Target, a DUF4176 domain-containing protein from Eubacteriales: MKKYLPLGSIVLLKNGTKRVMIYGRKQLQMGTDKEWDYIACLYPEGNISEEYMYLFNHDQIDKVFFVGYQDEDEKNFLEKYLLVSKDNNTPDPVSEFL

Starting binder, a nanobody numbered sequentially rather than by an antibody scheme: QVQLVETGGGLVQTGGSLRLSCKASGRTSSLSTVGWFRQAPGKERDFVAKIITRDDSTTYADSVKGRFTISRDNASNMVYLLMNNLKPEDTAVYYCAAINYMLVDDEDADNYSYWGQGTQVTVSS

The two are predicted to dock like this:
């Protein structure tokens, strides 16, 4: 089963020396057709510029320092959109939340 | 929307040197990593070297460490690969590549967004 940490989670990546904070999930890499589990910025600096955006998958996390905020909205989004297979019958998660 | 163009390839004798250049144009300020890859006939693209634009830190494949040097001139949007003590096994098409993300696996060619056309390096024995 695919697993997604909530937004705001703070992790250390394999080969990393600085912690990062997750601010997006199921993220397309611009210029490719690759999809990543997470996009993150440096912690505690934040998303200060575009060249410090981190893309990674769940299996590249070395340690979780903080699990982000979880409420019913986060749970419902996870179940409806992030854990669902990519098939033609799956609603577009962006269109529901725009 | 970044374009990369390599120059400087050619034919060289074993033990010789070449300097490859990569000119970046377009929205280059967002690039996080510039790398060099090479592909010998019938082989996969192999990682050669990378430079991180934030701090100019460099990493090299074991097969080129001590012989190759990657460097960057931000003012001219140029990245260089100085190749010294060349060997026949260095013969390949060399590609400049770039990404605008920090990745754990930034030595995997499949993770790079932008690519040059390649430049041939041939090392004669």

The target's site spans strand residues Ile39, Tyr54 and Leu55, helical Gln60, and loops bearing Leu28 to Thr32, Lys34, Trp36 and Glu50 to Met53. The binder meets it mainly with CDR3 (mutated here at positions 100 to 113), helped by CDR1 (27 to 34) and CDR2 (54). Nothing here is measured: every structure and outcome is computed.

## Candidate 1

Binder Tyr101 packs against target Gln29, Met53 and Leu55 and hydrogen-bonds to Met30's backbone; Leu31 and Asp110 graze target Glu51 and Lys34. Do L31R, Y101V and D110Y undermine the starting design's hold?

Prediction: Yes, they do, and the binder cannot be placed confidently. Valine may be too short to replace the ring.

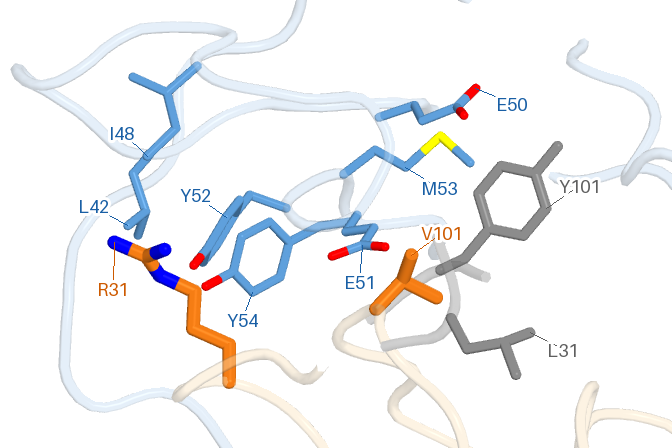
Y101V and L31R near target Glu50 to Tyr54, with old side chains gray, new ones orange and target residues blue. The close-ups each come from a single predicted structure, whose polar contacts are dashed; a bond that most other predictions lack is treated as absent in the text.

## Candidate 2

Binder Ser30 touches target Glu50. Met102 pairs its backbone with target Met53 and Leu55, and Asn111 hydrogen-bonds to target Gln29 and Lys34. True or false: S30N, M102W and N111D leave binding about equal?

Prediction: False; this candidate binds worse, with no reliable pose. Bulky tryptophan could disturb the backbone pairing.

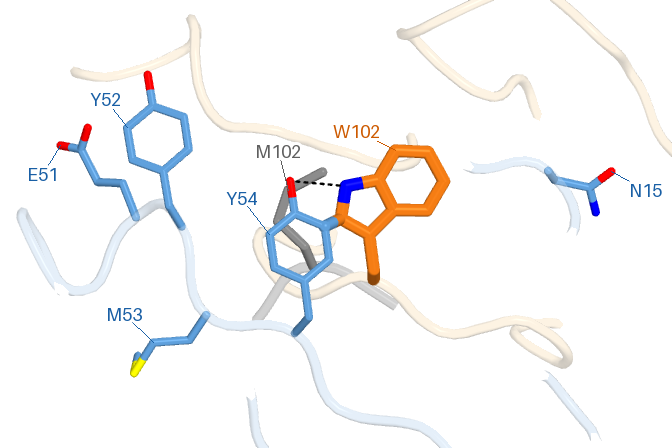
M102W near target Glu51 to Tyr54.

## Candidate 3

Binder Ser32 rests on target Glu51, and Leu103 on target Trp36 and Leu55. Do S32T and L103I strengthen the hold?

Prediction: Yes, and both mutations carry forward. Each keeps its partners, while binder Tyr101 gains target Ile39 and Val104 loses target Leu13 and Gln60. Side chains that branch near the backbone may steady these loops.

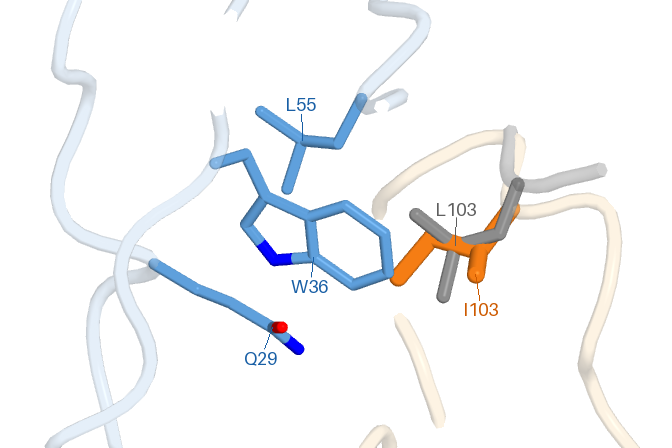
L103I beside target Trp36 and Leu55.

## Candidate 4

Binder Thr32 meets target Glu51, Val104 brushes target Gln60, and Ser113 hydrogen-bonds to target Gln29 and Met30's backbone. Do T32M, V104P and S113I undermine the best design so far?

Prediction: Yes, severely, leaving the pose uncertain. Larger residues may crowd positions 32 and 113, or proline may distort CDR3.

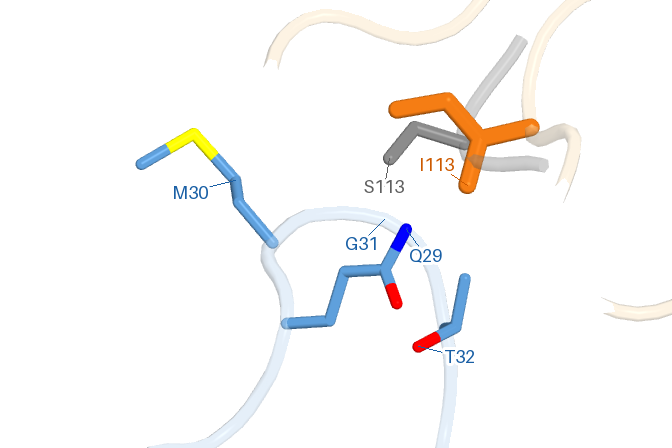
S113I beside target Gln29 to Thr32.

## Candidate 5

Binder Ser30 contacts target Glu50, while Tyr101 lies against target Gln29, Ile39, Met53 and Leu55. True or false: S30T and Y101R leave binding about equal?

Prediction: False; binding is far worse and no convincing complex emerges. Arginine's charge probably suits this largely nonpolar patch poorly.

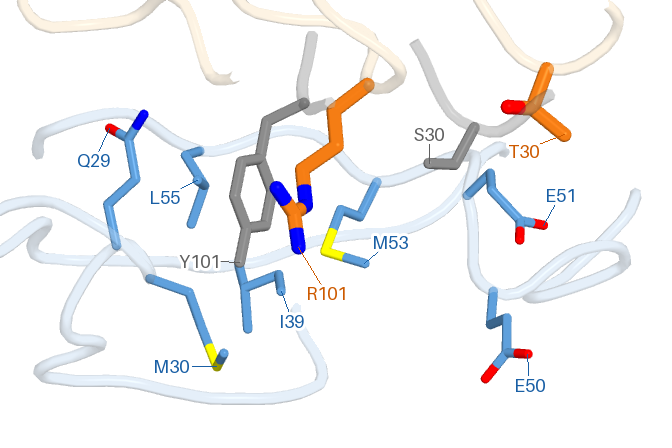
Y101R and S30T with target Met53, Leu55 and Glu50.

## Candidate 6

The same binder residues, Ser30 and Tyr101, start from the same contacts. Do S30F and Y101F tighten the grip?

Prediction: No, it weakens sharply, with no dependable placement. Phenylalanine keeps the ring at 101, so the missing hydroxyl or the new bulk beside target Glu50 could be responsible.

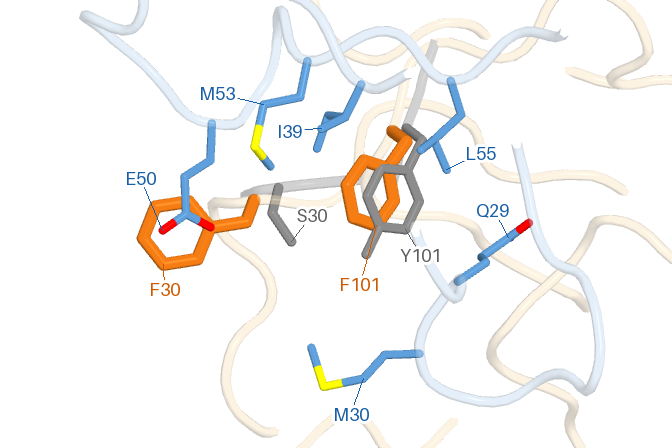
Y101F and S30F with target Met53, Leu55 and Glu50.

## Candidate 7

Binder Ser29 grazes target Glu51, Thr32 packs against it, and Ser113 hydrogen-bonds to target Gln29 and Met30. Do S29G, T32V and S113A undermine the best design so far?

Prediction: No, they improve it greatly and all carry forward. Gly29 and Val32 keep the old contacts, while Ala113 gives up the hydrogen bonds and nestles against target Gly31. Binder Asn100 now bonds to target Met30's backbone, and Tyr101 packs on Met30. A smaller residue at 113 may let CDR3 settle closer, though its contribution is not isolated.

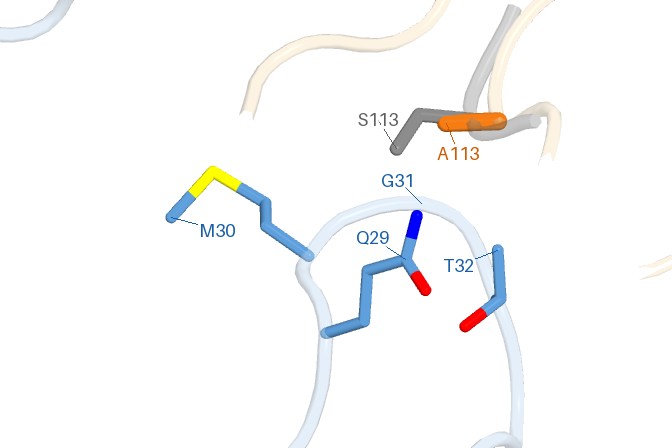
S113A beside target Gln29 to Thr32.

## Candidate 8

Binder Tyr101 both packs on and hydrogen-bonds to target Met30; Asp105 and Tyr112 skim target Gln60 and Thr32. True or false: Y101W, D105N and Y112D leave binding about equal?

Prediction: False; binding is much worse and the pose unresolved. Tryptophan may not fit the space tyrosine occupies.

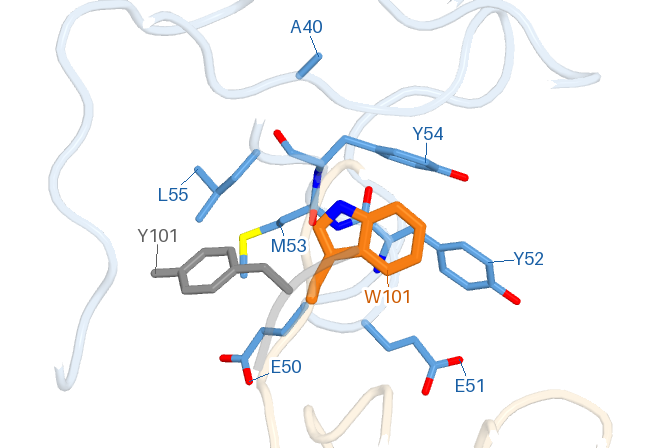
Y101W overlaid on the earlier pose, near target Glu50 to Leu55.

## Candidate 9

Binder Arg54 leans on target Tyr52, and Met102 covers target Tyr52, Met53 and Tyr54. Do R54M and M102A strengthen the hold?

Prediction: No, it becomes far weaker, without a trustworthy pose. Alanine can still pair its backbone, so lost side-chain packing on the tyrosines is a plausible cause.

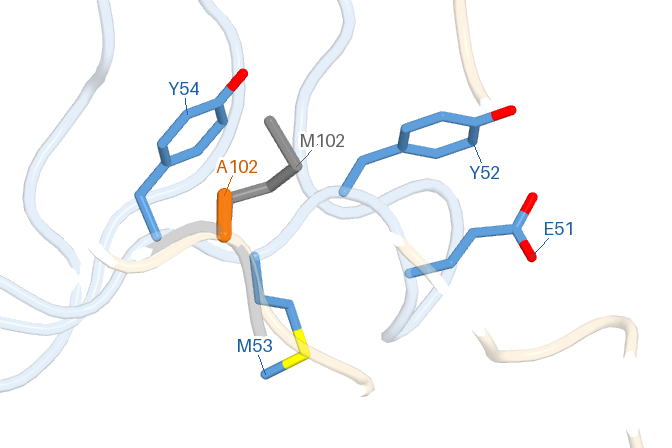
M102A near target Glu51 to Tyr54.

## Candidate 10

Binder Val32 sits against target Glu51, Asn100 bonds to target Met30's backbone, and Asp110 brushes target Lys34. Do V32S, N100Q and D110E undermine the best design so far?

Prediction: Yes, heavily, and placement is uncertain. Glutamine may overshoot asparagine's hydrogen bond, while serine offers less packing surface.

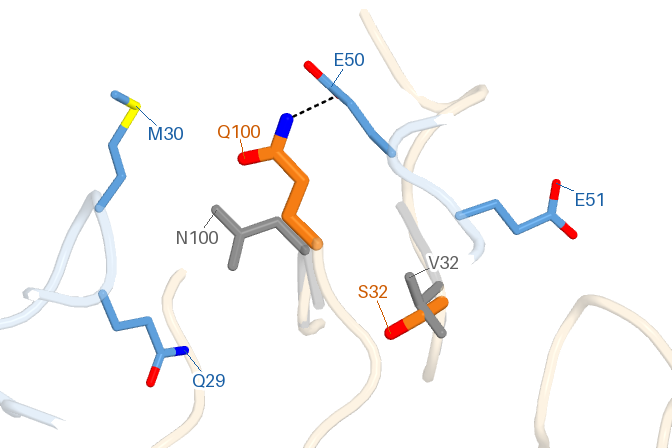
N100Q and V32S with target Gln29, Met30, Glu50 and Glu51.

## Candidate 11

Binder Arg54 touches target Tyr52, Tyr101 occupies the patch around target Met53, and Asp105 grazes target Gln60. True or false: R54L, Y101T and D105T leave binding about equal?

Prediction: False; this candidate binds far worse and finds no clear pose. Threonine has a hydroxyl but probably lacks tyrosine's reach.

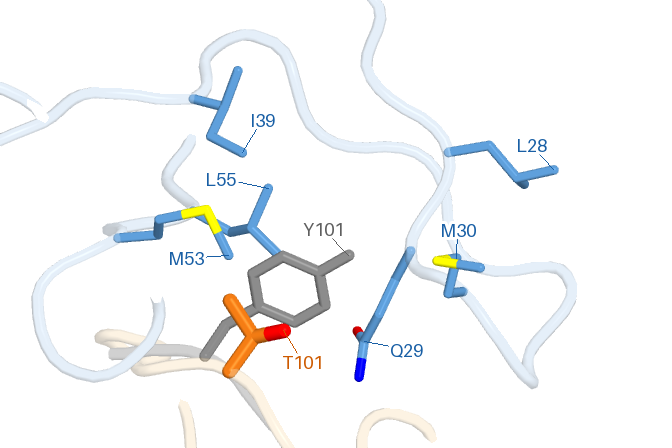
Y101T among target Met30, Ile39, Met53 and Leu55.

## Candidate 12

Binder Tyr101 and Ile103 share target Leu55, Ile103 also meets target Trp36, and Asp105 skims target Gln60. Do Y101Q, I103W and D105S tighten the grip?

Prediction: No, it loosens greatly, with no credible complex. Polar glutamine and oversized tryptophan may both spoil the nonpolar packing.

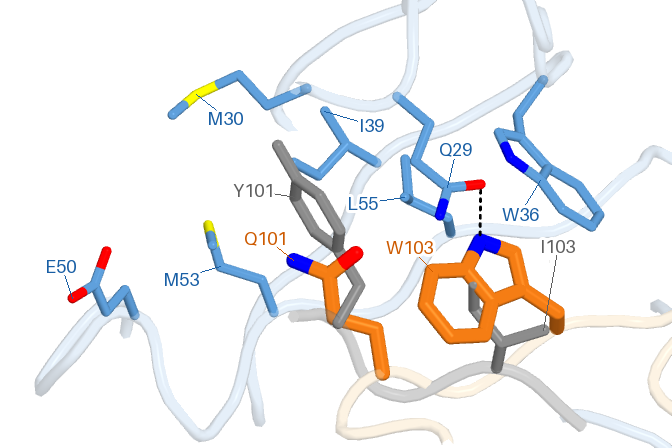
Y101Q and I103W near target Trp36, Met53 and Leu55.

## Candidate 13

Binder Asp105 and Asp110 make only glancing contact with target Gln60 and Lys34. Do D105L and D110M undermine the best design so far?

Prediction: Yes, severely, and the pose is in doubt. Such light contacts do not explain this; the aspartates might help shape CDR3.

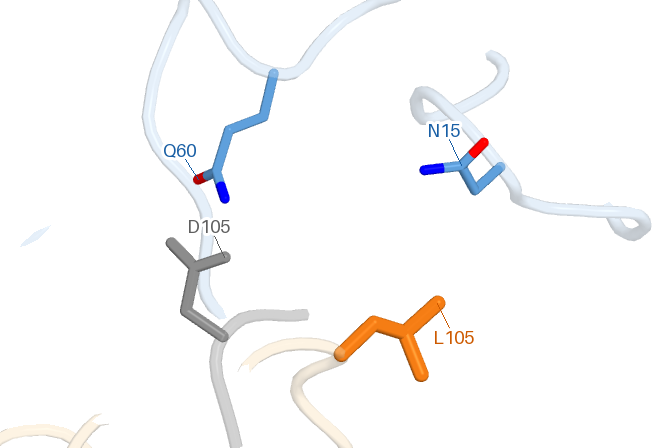
D105L overlaid on the earlier pose, near target Asn15 and Gln60.

## Candidate 14

Binder Val32 contacts target Glu51, Tyr101 the patch around target Met53, and Ala113 target Gly31. True or false: V32P, Y101W and A113R leave binding about equal?

Prediction: False; binding is much poorer, with no firm placement. Proline could bend CDR1, and either larger residue could crowd the interface.

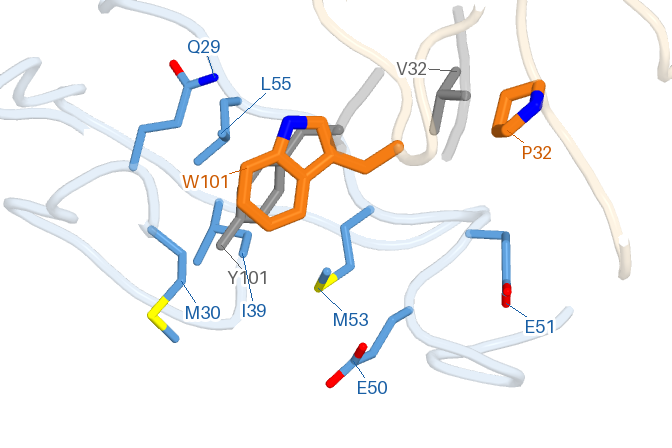
Y101W and V32P with target Met30, Glu51 and Met53.

## Candidate 15

Binder Arg27, Val34 and Ala109 have no lasting contact with the target. Do R27H, V34M and A109P strengthen the hold?

Prediction: Yes, and all three carry forward. His27 packs against and hydrogen-bonds to target Glu50, and binder Asn100 gains a bond to target Gln29. Histidine is the likeliest contributor, but Met34 and Pro109, still out of contact, may help by shaping the loops.

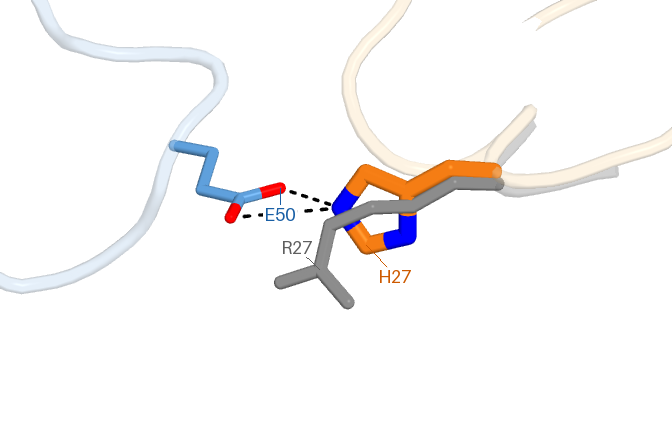
R27H beside target Glu50.

## Candidate 16

Binder His27 bonds to target Glu50, Ile103 packs on target Trp36 and Leu55, and Asp110 grazes target Lys34. Do H27R, I103V and D110E undermine the best design so far?

Prediction: Yes, substantially, leaving no reliable pose. Arginine made no stable contact here before, and valine may underfill the space at 103.

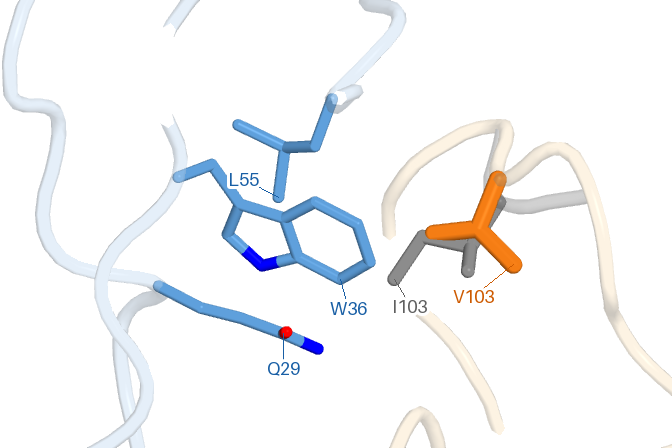
I103V beside target Trp36 and Leu55.

## Candidate 17

Binder Asn100 bonds to target Gln29 and Met30, while Asp110 and Tyr112 brush target Lys34 and Thr32. True or false: N100K, D110V and Y112L leave binding about equal?

Prediction: False; binding is far worse and the pose undetermined. Long, charged lysine probably cannot reproduce asparagine's hydrogen bonds.

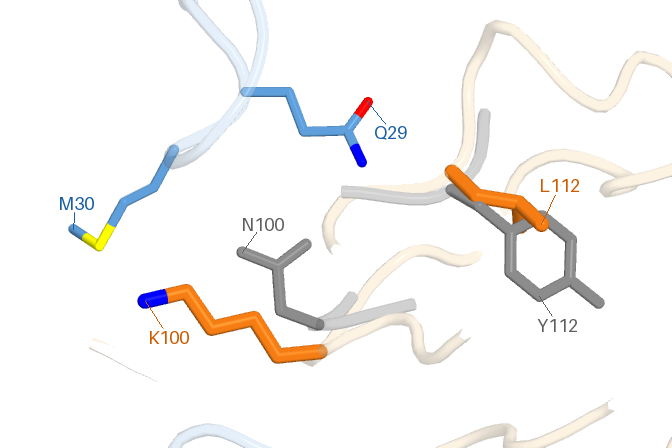
N100K and Y112L overlaid on the earlier pose, near target Gln29 and Met30.

## What the predictions favor

The best design overall is candidate 15: QVQLVETGGGLVQTGGSLRLSCKASGHTGSLVTMGWFRQAPGKERDFVAKIITRDDSTTYADSVKGRFTISRDNASNMVYLLMNNLKPEDTAVYYCAAINYMIVDDEDPDNYAYWGQGTQVTVSS

It carries R27H, S29G, S32V, V34M, L103I, A109P and S113A, and is predicted to bind far better than the start, with a confidently modelled interface.

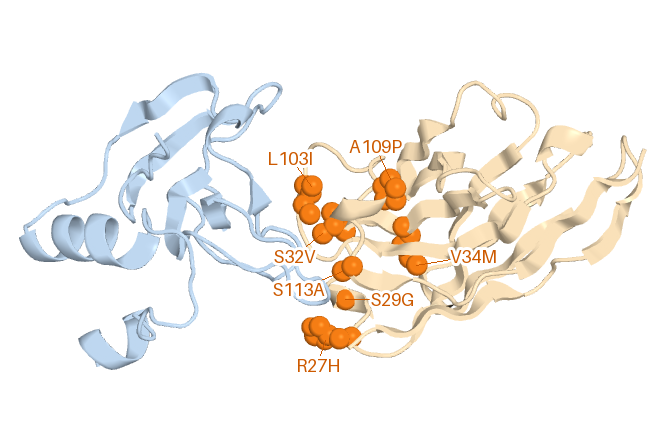
The final complex, with the target pale blue, the binder pale orange and side chains that differ from the start as orange spheres.

Because mutations always come in groups, single-position preferences are inferences. In CDR3, the predictions favor tyrosine at 101 against target Met30, Ile39, Met53 and Leu55, and isoleucine at 103 against target Trp36 and Leu55. Between them, methionine at 102 covers target Tyr52 and Tyr54 while its backbone pairs with Met53 and Leu55. Asparagines at 100 and 111 supply hydrogen bonds to target Gln29, Met30 and Lys34, and a small alanine at 113 fits against target Gly31.

Outside CDR3, they favor histidine at 27 and serine at 30 beside target Glu50, valine at 32 against target Glu51, and arginine at 54 packing on and bonding to target Tyr52.

They disfavor bulk at 113, resizing 102 or 103, and lengthening 100. Every candidate replacing binder Tyr101 fares worse, as does every one replacing Asp105 or Asp110, so even lightly contacting residues should not be assumed free to change.